The target is YqgQ from Schleiferilactobacillus.

Target sequence, possibly one domain of the protein: MPGDIKLRNLYDVQQLLEKFGILVHLGKRLWDIELMTIELEHVYTAGLLDAKIYVKARAVLRRERENELRQQPKNHESSEQQHGR

Starting antibody Fv, with heavy (H:) and light (L:) chains each numbered sequentially and target residues left unprefixed: VH: EVQLVESGGGVVQPGRSLRLSCAASGFSLSGYVMHWVRQAPGKGLEWVAVIFPGNNDKYYADSVKGRFTISRDNSKSTLYLQMNNLRAEDTAVYYCARDREEGVGALLLHDNDLAYWGQGTLVTVSS VL: QSVLTQPPSVSAAPGQKVTISCSGSSSDFDFHGISWYQQLPGTAPKLLIYDDYKRPSGIPDRFSGSKSGTSATLGITGLQTGDEADYYCGTFDDDYLETVFGGGTKLTVL

This is the structural model for those sequences.
């Protein structure tokens, strides 16, 4: 149960970050997700967050970013998955 | 280019200790989740240990908990596995591995897939 | 504890298609992606597929991945003798902060 903090969507991660005084409202969903990713890393590396919560929140942000990128029209169909470098 | 090179394997007697090293290059070791994974001869992959960035949270497989310690020295770009009280069932090739990152511009997204592996170093525990 | 189940072996002739299955629980499959690793004889594992279906750079498109329900599948078309290897599915268990591997599937190309 303690490791079962509900982190299912972007809103849940927003609520997590708000507990640390971090409010992200840049006016575009993709930008919000990317800044929240940066801020999550800062909170974690500062030692303020358990690794279990961090990994769950990071996975949500990565999935939400992927979903947002799928909505973008440019270069999506020509993009090969080029990771590992 | 990301590279991982393990060393320190060898033949040791049960109850002895051995320290494995993993030399990392092409990335800043302190910023990544790092793993040790082992493979007994003729067997499958078995995750051993992980170290997280930040406060260096560390987690271990039950089979090694209390005997093995993962650590890193960022100034030497080296990950370590200290293996104490070795047993015959610890005989395996030991790999270090790094998580995958996805980068767009300056943003880096990490996940838990093991995209980079060393070549492995063999540890044989026998009388 | 998460458990990923794979068949111990599969085989097919050069040029044909093979699939390798990986079964888990709904909690393993609802949130975290499934990855696939190829291990050629005498070498380290190599990431073939991540996030269920995506290929890292350098992996040819004859390797494919999919996930449905509590099952993930690696597909390999146009089989070559060089594809003879062990294949592992993998995922992350965030209750224990560990990587979980399937037991592995030996592919023989006959």
């Amino acid at each position: 149960m303690p490791g079962d903090i509900k982190l299912r969507n972007l809103y849940d991660v927003q609520q997590l970050l708000e507990k640390f005084g971090i409010l992200v409202h840049l006016g575009k969903r993709l930008w919000d997700i990317e800044l929240m990713t940066i801020e999550l890393e800062h909170v974690y590396t500062a030692g303020l967050l358990d690794a279990k919560i961090y990994v769950k929140a990071r996975a949500v942000l990565r999935r939400e970013r992927e979903n947002e990128l799928r909505q973008q029209p440019k270069n999506h169909e020509s993009s090969e998955q080029q990771h590992g470098r | 280019e990301v590279q991982l090179v393990e060393s320190g394997g060898g033949v040791v007697q049960p109850g002895r200790s051995l320290r494995l090293s993993c030399a990392a290059s092409g990335f800043s070791l302190s910023g990544y989740v790092m793993h040790w994974v082992r493979q007994a001869p003729g067997k499958g992959l078995e995750w051993v240990a992980v170290i997280f960035p930040g406060n260096n949270d560390k987690y271990y497989a039950d089979s090694v908990k209390g005997r093995f310690t993962i650590s890193r020295d960022n100034s030497k770009s080296t990950l370590y596995l200290q293996m104490n009280n070795l047993r015959a069932e610890d005989t395996a090739v030991y790999y270090c591995a790094r998580d995958r990152e996805e980068g767009v511009g300056a943003l880096l997204l990490h996940d838990n897939d093991l995209a980079y592996w060393g070549q492995g170093t063999l540890v044989t525990v026998s009388s | 504890q998460s458990v990923l189940t794979q068949p111990p072996s599969v085989s097919a002739a050069p040029g044909q298609k093979v699939t390798i299955s990986c079964s888990g629980s709904s909690s393993d499959f609802d949130f975290h992606g499934i990855s696939w690793y190829q291990q050629l004889p005498g070498t380290a594992p190599k990431l073939l597929i991540y996030d269920d279906y995506k290929r890292p750079s350098g992996i040819p498109d004859r390797f494919s991945g999919s996930k449905s329900g509590t099952s993930a599948t690696l597909g390999i078309t146009g089989l070559q003798t060089g594809d003879e290897a062990d294949y592992y599915c993998g995922t992350f268990d965030d209750d224990y902060l560990e990587t979980v591997f399937g037991g592995g599937t030996k592919l023989t190309v006959l």

All structures and binding effects here are model predictions, so experiments might tell a different story.

## Step 1: Two heavy-chain loops

With H:proline 53 to methionine and H:aspartate 111 to serine, the binder's predicted hold tightens. In CDR-H2, the proline's backbone hydrogen bond to Tyr44 gives way to methionine packing against Tyr44, Thr45 and Tyr54. In CDR-H3, serine gives up a salt bridge to Arg62, and the pose shifts. A flexible, nonpolar side chain plausibly suits the tyrosines, though neither substitution is tested alone. This design becomes the current lead.

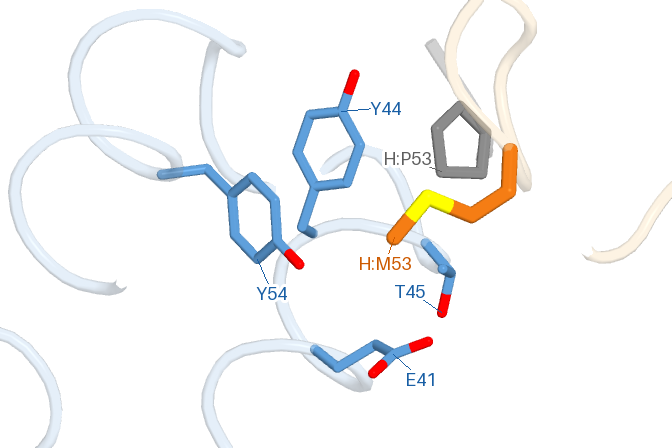
H:proline 53 to methionine beside Tyr44, Thr45 and Tyr54, with the old side chain gray, the new one orange and the target blue. In every panel, a dashed line is a polar contact in that particular model; some don't hold up in repeat predictions, and the text doesn't count them.

## Step 2: Around Tyr44 and Lys56

The combination of H:methionine 53 to proline, H:asparagine 55 to arginine and L:aspartate 94 to isoleucine is predicted to reduce affinity. Proline finds no stable contact in the shifted pose, and arginine trades asparagine's hydrogen bond to Tyr44 for packing against Gly47. In CDR-L3, isoleucine touches Lys56 but cannot keep the salt bridge. The looser grip around Tyr44 is a likely contributor.

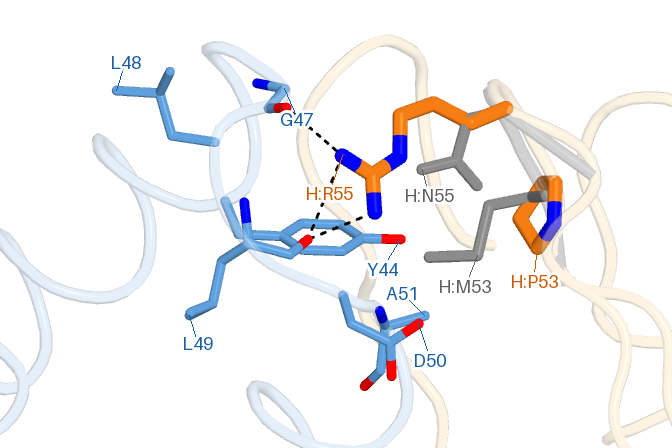
H:asparagine 55 to arginine and H:methionine 53 to proline near Tyr44 and Gly47, with the old binder overlaid on the new pose.

## Step 3: Nonpolar contacts

Changing H:leucine 107 to tyrosine, H:leucine 109 to isoleucine and L:aspartate 94 to isoleucine leaves the modelled hold about as it was. The CDR-H3 replacements keep the same partners: Ile38 for H:Tyr107, and Thr37 and Glu41 for H:Ile109. L:Ile94 loses the Lys56 salt bridge but adds packing against Ala59, which may compensate. The current lead stays.

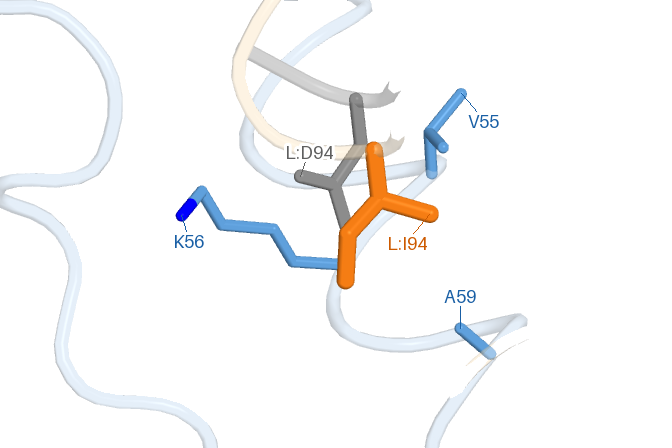
L:aspartate 94 to isoleucine beside Val55, Lys56 and Ala59.

## Step 4: A ring and a thioether

If we change H:leucine 107 to phenylalanine and L:leucine 97 to methionine, binding is expected to go up. H:Phe107 still rests on Ile38, L:Met97 still covers Ala51, Lys52 and Val55, and H:Leu109 now reaches Ile38 too. With the partners so little changed, the gain may come from a closer fit to these helical surfaces. Both substitutions join the current lead.

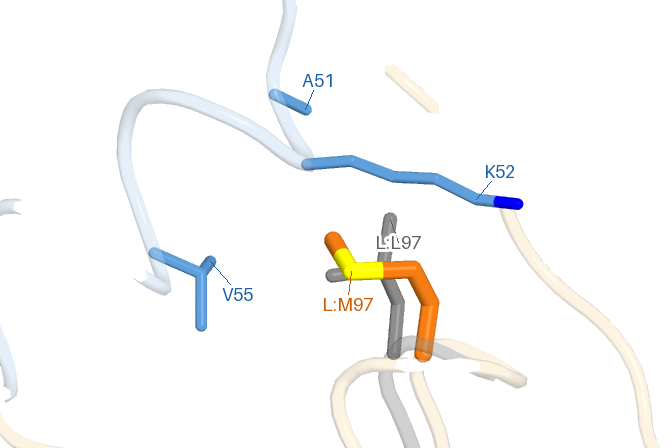
L:leucine 97 to methionine beside Ala51, Lys52 and Val55.

## Step 5: Aromatics in CDR-L3

With L:aspartate 94 to tyrosine and L:methionine 97 to tryptophan, the predicted hold loosens sharply. The aspartate pairs with Lys56 and the methionine covers Ala51, Lys52 and Val55, but the variant cannot be placed reliably, so its contacts are unknown. Two bulky rings may simply be too much against this helix.

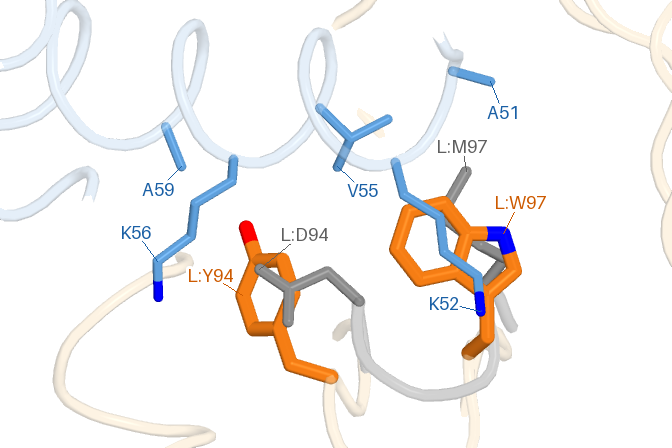
L:methionine 97 to tryptophan and L:aspartate 94 to tyrosine near Ala51, Val55 and Lys56, with the variant overlaid on the earlier pose.

## Step 6: Heavy positions 55 and 101

Together, H:asparagine 55 to arginine and H:glutamate 101 to leucine are predicted to be roughly affinity-neutral. Where asparagine only grazes the target, arginine packs against Gly47 and Asp50, and leucine meets Arg58 from a previously idle position. But the pose shifts, and H:Asp57 loses its hydrogen bond to Tyr44. Gains and losses seem to cancel, and the current lead stays.

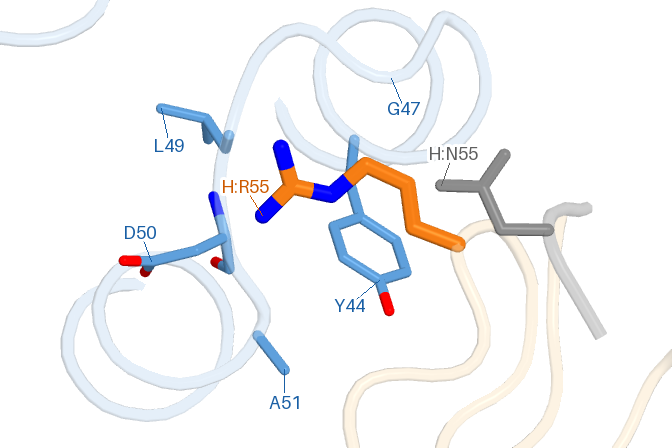
H:asparagine 55 to arginine near Gly47, Leu49 and Asp50.

## Step 7: Swapping light-chain charges

Changing L:histidine 32 to aspartate and L:aspartate 94 to isoleucine leaves the modelled hold looser. The new CDR-L1 aspartate only brushes Arg62, much as histidine brushes Val55 and Ala59. L:Ile94 packs against Val55 and Lys56 without the salt bridge, and the shifted pose also breaks the H:Asp57 bond to Tyr44. The added charge apparently finds nothing to offset those losses.

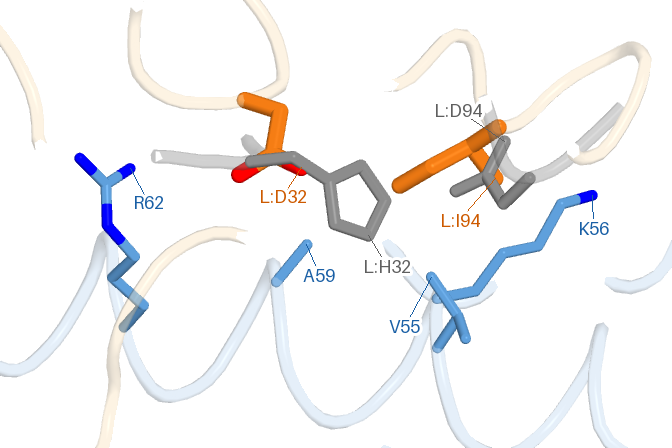
L:aspartate 94 to isoleucine and L:histidine 32 to aspartate near Val55, Lys56 and Arg62.

## Step 8: Either side of Arg62

If we change H:serine 111 to histidine and L:phenylalanine 31 to threonine, binding is expected to stay about flat. Histidine, like serine, hardly engages the target, while the small threonine gives up phenylalanine's packing against Val60 and Arg63. In the shifted pose L:Asp52 gains a salt bridge to Arg62, which may help cover the loss. Neither substitution is kept.

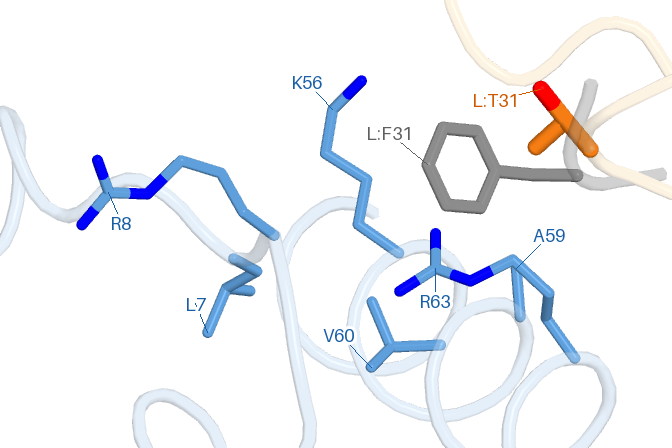
L:phenylalanine 31 to threonine near Ala59, Val60 and Arg63.

## Step 9: CDR-H2 and the middle of CDR-H3

With H:asparagine 55 to arginine, H:glycine 103 to leucine and H:leucine 108 to phenylalanine, the predicted hold tightens. This time arginine forms a salt bridge with Asp50 and a hydrogen bond to the Leu49 backbone, both out of asparagine's reach. H:Leu103 keeps glycine's backbone bond to Arg65, position 108 remains without a lasting contact, and H:His110 gains a hydrogen bond to Tyr54.

Arginine makes neither of its new bonds in steps 2 and 6, so its value probably depends on how the surrounding loops position it. All three substitutions enter the current lead.

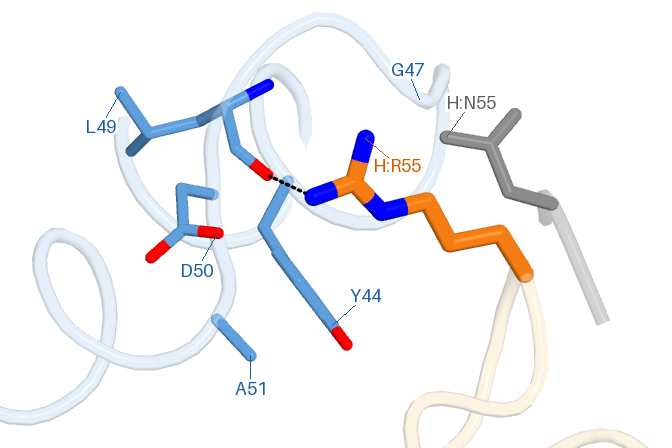
H:asparagine 55 to arginine beside Leu49 and Asp50.

## Step 10: Rings in CDR-H3

The pairing of H:glutamate 102 to proline and H:leucine 109 to phenylalanine is predicted to reduce affinity. Proline erases the salt bridges to Arg58 and Arg65. Phenylalanine leaves leucine's place against Thr37, Ile38 and Glu41 and only skims Arg58 and Arg62 as the pose shifts. Losing either the charge pairing or the packing could explain the drop.

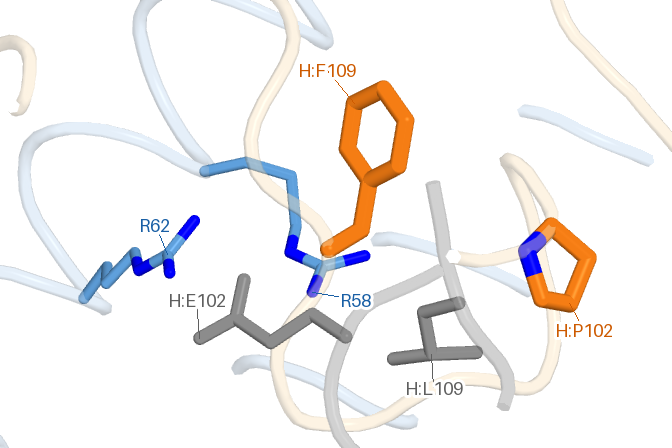
H:leucine 109 to phenylalanine and H:glutamate 102 to proline near Arg58 and Arg62, with the old binder overlaid on the new pose.

## Step 11: CDR-H2 and CDR-L3

Changing H:methionine 53 to proline, H:aspartate 57 to glutamate and L:aspartate 94 to threonine leaves the modelled hold looser. Proline offers a backbone bond to Tyr44 in place of methionine's broad packing. The longer glutamate swaps its Tyr44 hydrogen bond for one to the Ala51 backbone and comes near Asp50, where like charges probably repel. Threonine forfeits the Lys56 salt bridge.

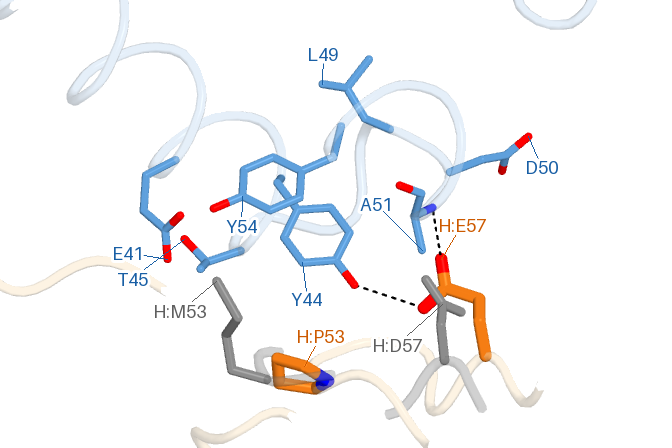
H:aspartate 57 to glutamate and H:methionine 53 to proline near Tyr44, Asp50 and Tyr54.

## Step 12: Two acids and a glycine

If we change H:glutamate 101 to leucine, H:glycine 105 to asparagine and L:aspartate 94 to threonine, binding is expected to go down. Leucine again picks up Arg58, but asparagine loses glycine's light touch on Glu34, and threonine meets Lys56 without a charge to pair with it. The pose shifts, pulling H:Met53 off Glu41 and Tyr54 and H:Arg55 off the Leu49 backbone, so some of the cost may arise far from the substitutions.

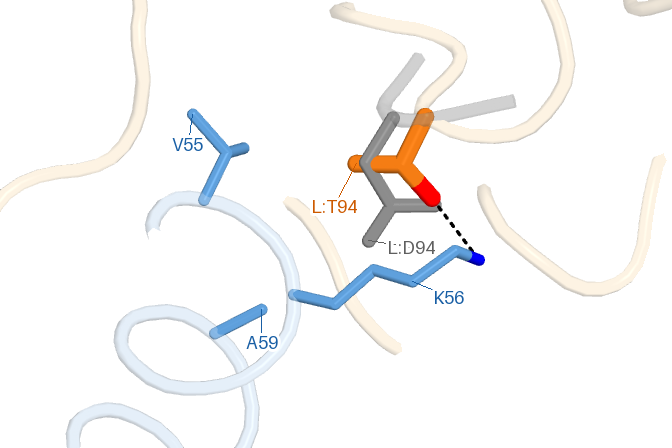
L:aspartate 94 to threonine near Val55, Lys56 and Ala59.

## Step 13: CDR-H3 and CDR-L1

With H:valine 104 to asparagine, H:tyrosine 116 to isoleucine and L:phenylalanine 31 to tryptophan, the predicted hold loosens. Polar asparagine abandons valine's packing against Glu34, Thr37 and Ile38, and isoleucine loses a faint contact with Gly84. Tryptophan keeps Val60 and Arg63 and reaches Arg8 and Lys56, but drops Ala59 and a backbone bond to Arg62. Its extra reach does not appear to repay the losses in this shifted pose.

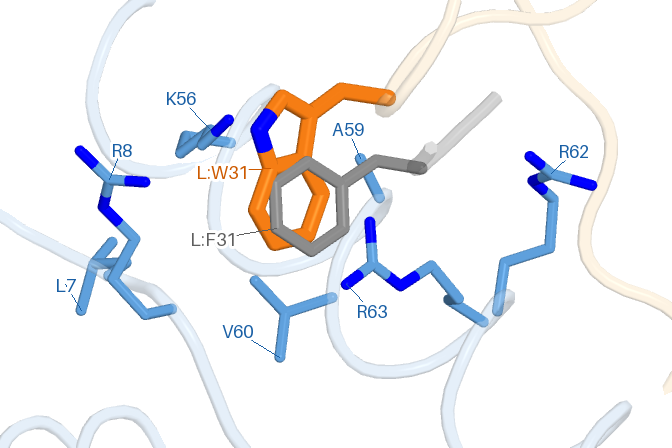
L:phenylalanine 31 to tryptophan near Arg8, Lys56, Val60 and Arg63.

## Step 14: Across the light-chain loops

The set of L:phenylalanine 31 to tyrosine, L:tyrosine 53 to lysine and L:aspartate 95 to tyrosine is predicted to reduce affinity. L:Tyr31 holds Val60 and Arg63 but lets go of Ala59 and Arg62. In CDR-L2, the old tyrosine bonds to Glu66 and packs against Arg70, whereas lysine brings a like charge near that arginine. L:Tyr95 exchanges a Lys56 salt bridge for a backbone bond to Lys52. The charge match with this basic surface likely suffers.

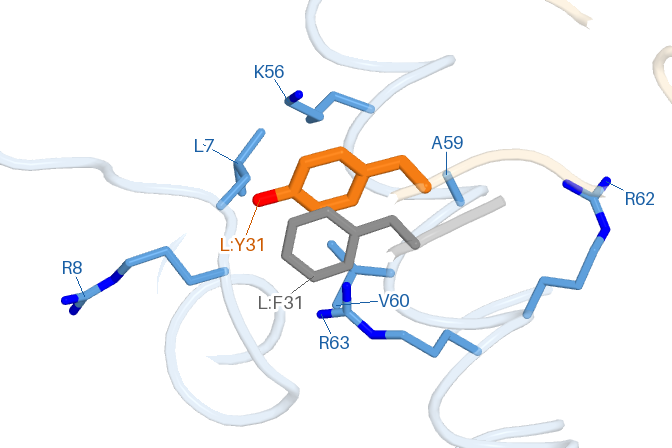
L:phenylalanine 31 to tyrosine near Ala59, Val60, Arg62 and Arg63.

## Step 15: The rim of the interface

Changing H:tyrosine 116 to tryptophan, L:glycine 33 to aspartate and L:tyrosine 50 to leucine leaves the modelled hold much looser. The original residues only graze Gly84, Arg62 and Glu80, respectively, and only the touch on Arg62 survives. Such small local changes do not explain the large drop. The pose does shift, parting H:Asp57 from Tyr44, so the effect may be indirect, perhaps through loop shape.

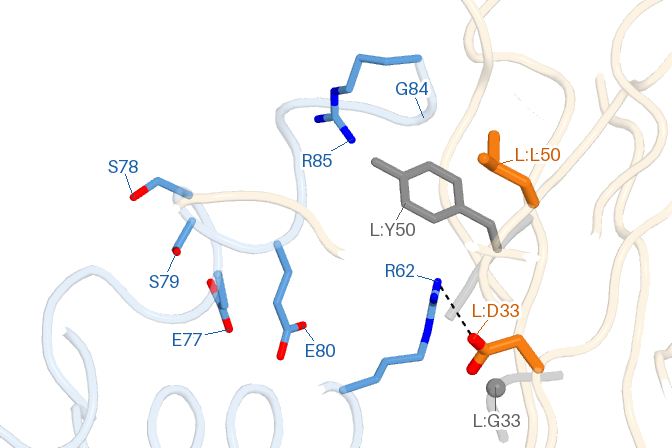
L:tyrosine 50 to leucine and L:glycine 33 to aspartate near Arg62 and Glu80.

## What the predictions favor

The best design is the one from step 9, which also carries the substitutions from steps 1 and 4. It is predicted to bind far better than the start, with moderate confidence in its interface.

Final sequence: VH: EVQLVESGGGVVQPGRSLRLSCAASGFSLSGYVMHWVRQAPGKGLEWVAVIFMGRNDKYYADSVKGRFTISRDNSKSTLYLQMNNLRAEDTAVYYCARDREELVGAFFLHSNDLAYWGQGTLVTVSS VL: QSVLTQPPSVSAAPGQKVTISCSGSSSDFDFHGISWYQQLPGTAPKLLIYDDYKRPSGIPDRFSGSKSGTSATLGITGLQTGDEADYYCGTFDDDYMETVFGGGTKLTVL

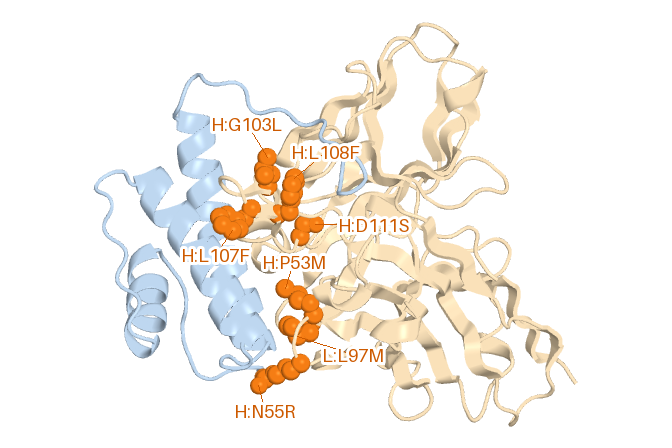
The whole final complex, with the target pale blue, the binder pale orange and side chains that differ from the start as orange spheres.

The predictions favor nonpolar side chains along the target's helices: H:Met53 on Tyr44 and Tyr54; H:Val104, H:Phe107 and H:Leu109 around Ile38; L:Met97 by Ala51 and Val55; and L:Phe31 on Val60 and Arg63. Around that packing, they favor matched polar partners: H:Arg55 for Asp50, H:Asp57 for Tyr44, H:Glu102 for Arg58 and Arg65, L:Tyr53 for Glu66, and L:Asp94 and L:Asp95 for Lys56.

Because the substitutions come in groups, these preferences are inferences, and some have slack: designs lacking L:Asp94 or L:Phe31 can break even. The predictions argue against proline at H:53 or H:102, a polar residue at H:104, paired bulky aromatics at L:94 and L:97, and like charges near Asp50 or Arg70. They also favor leaving L:Gly33, L:Tyr50 and H:Tyr116 alone, since even lightly touching residues may help set the pose.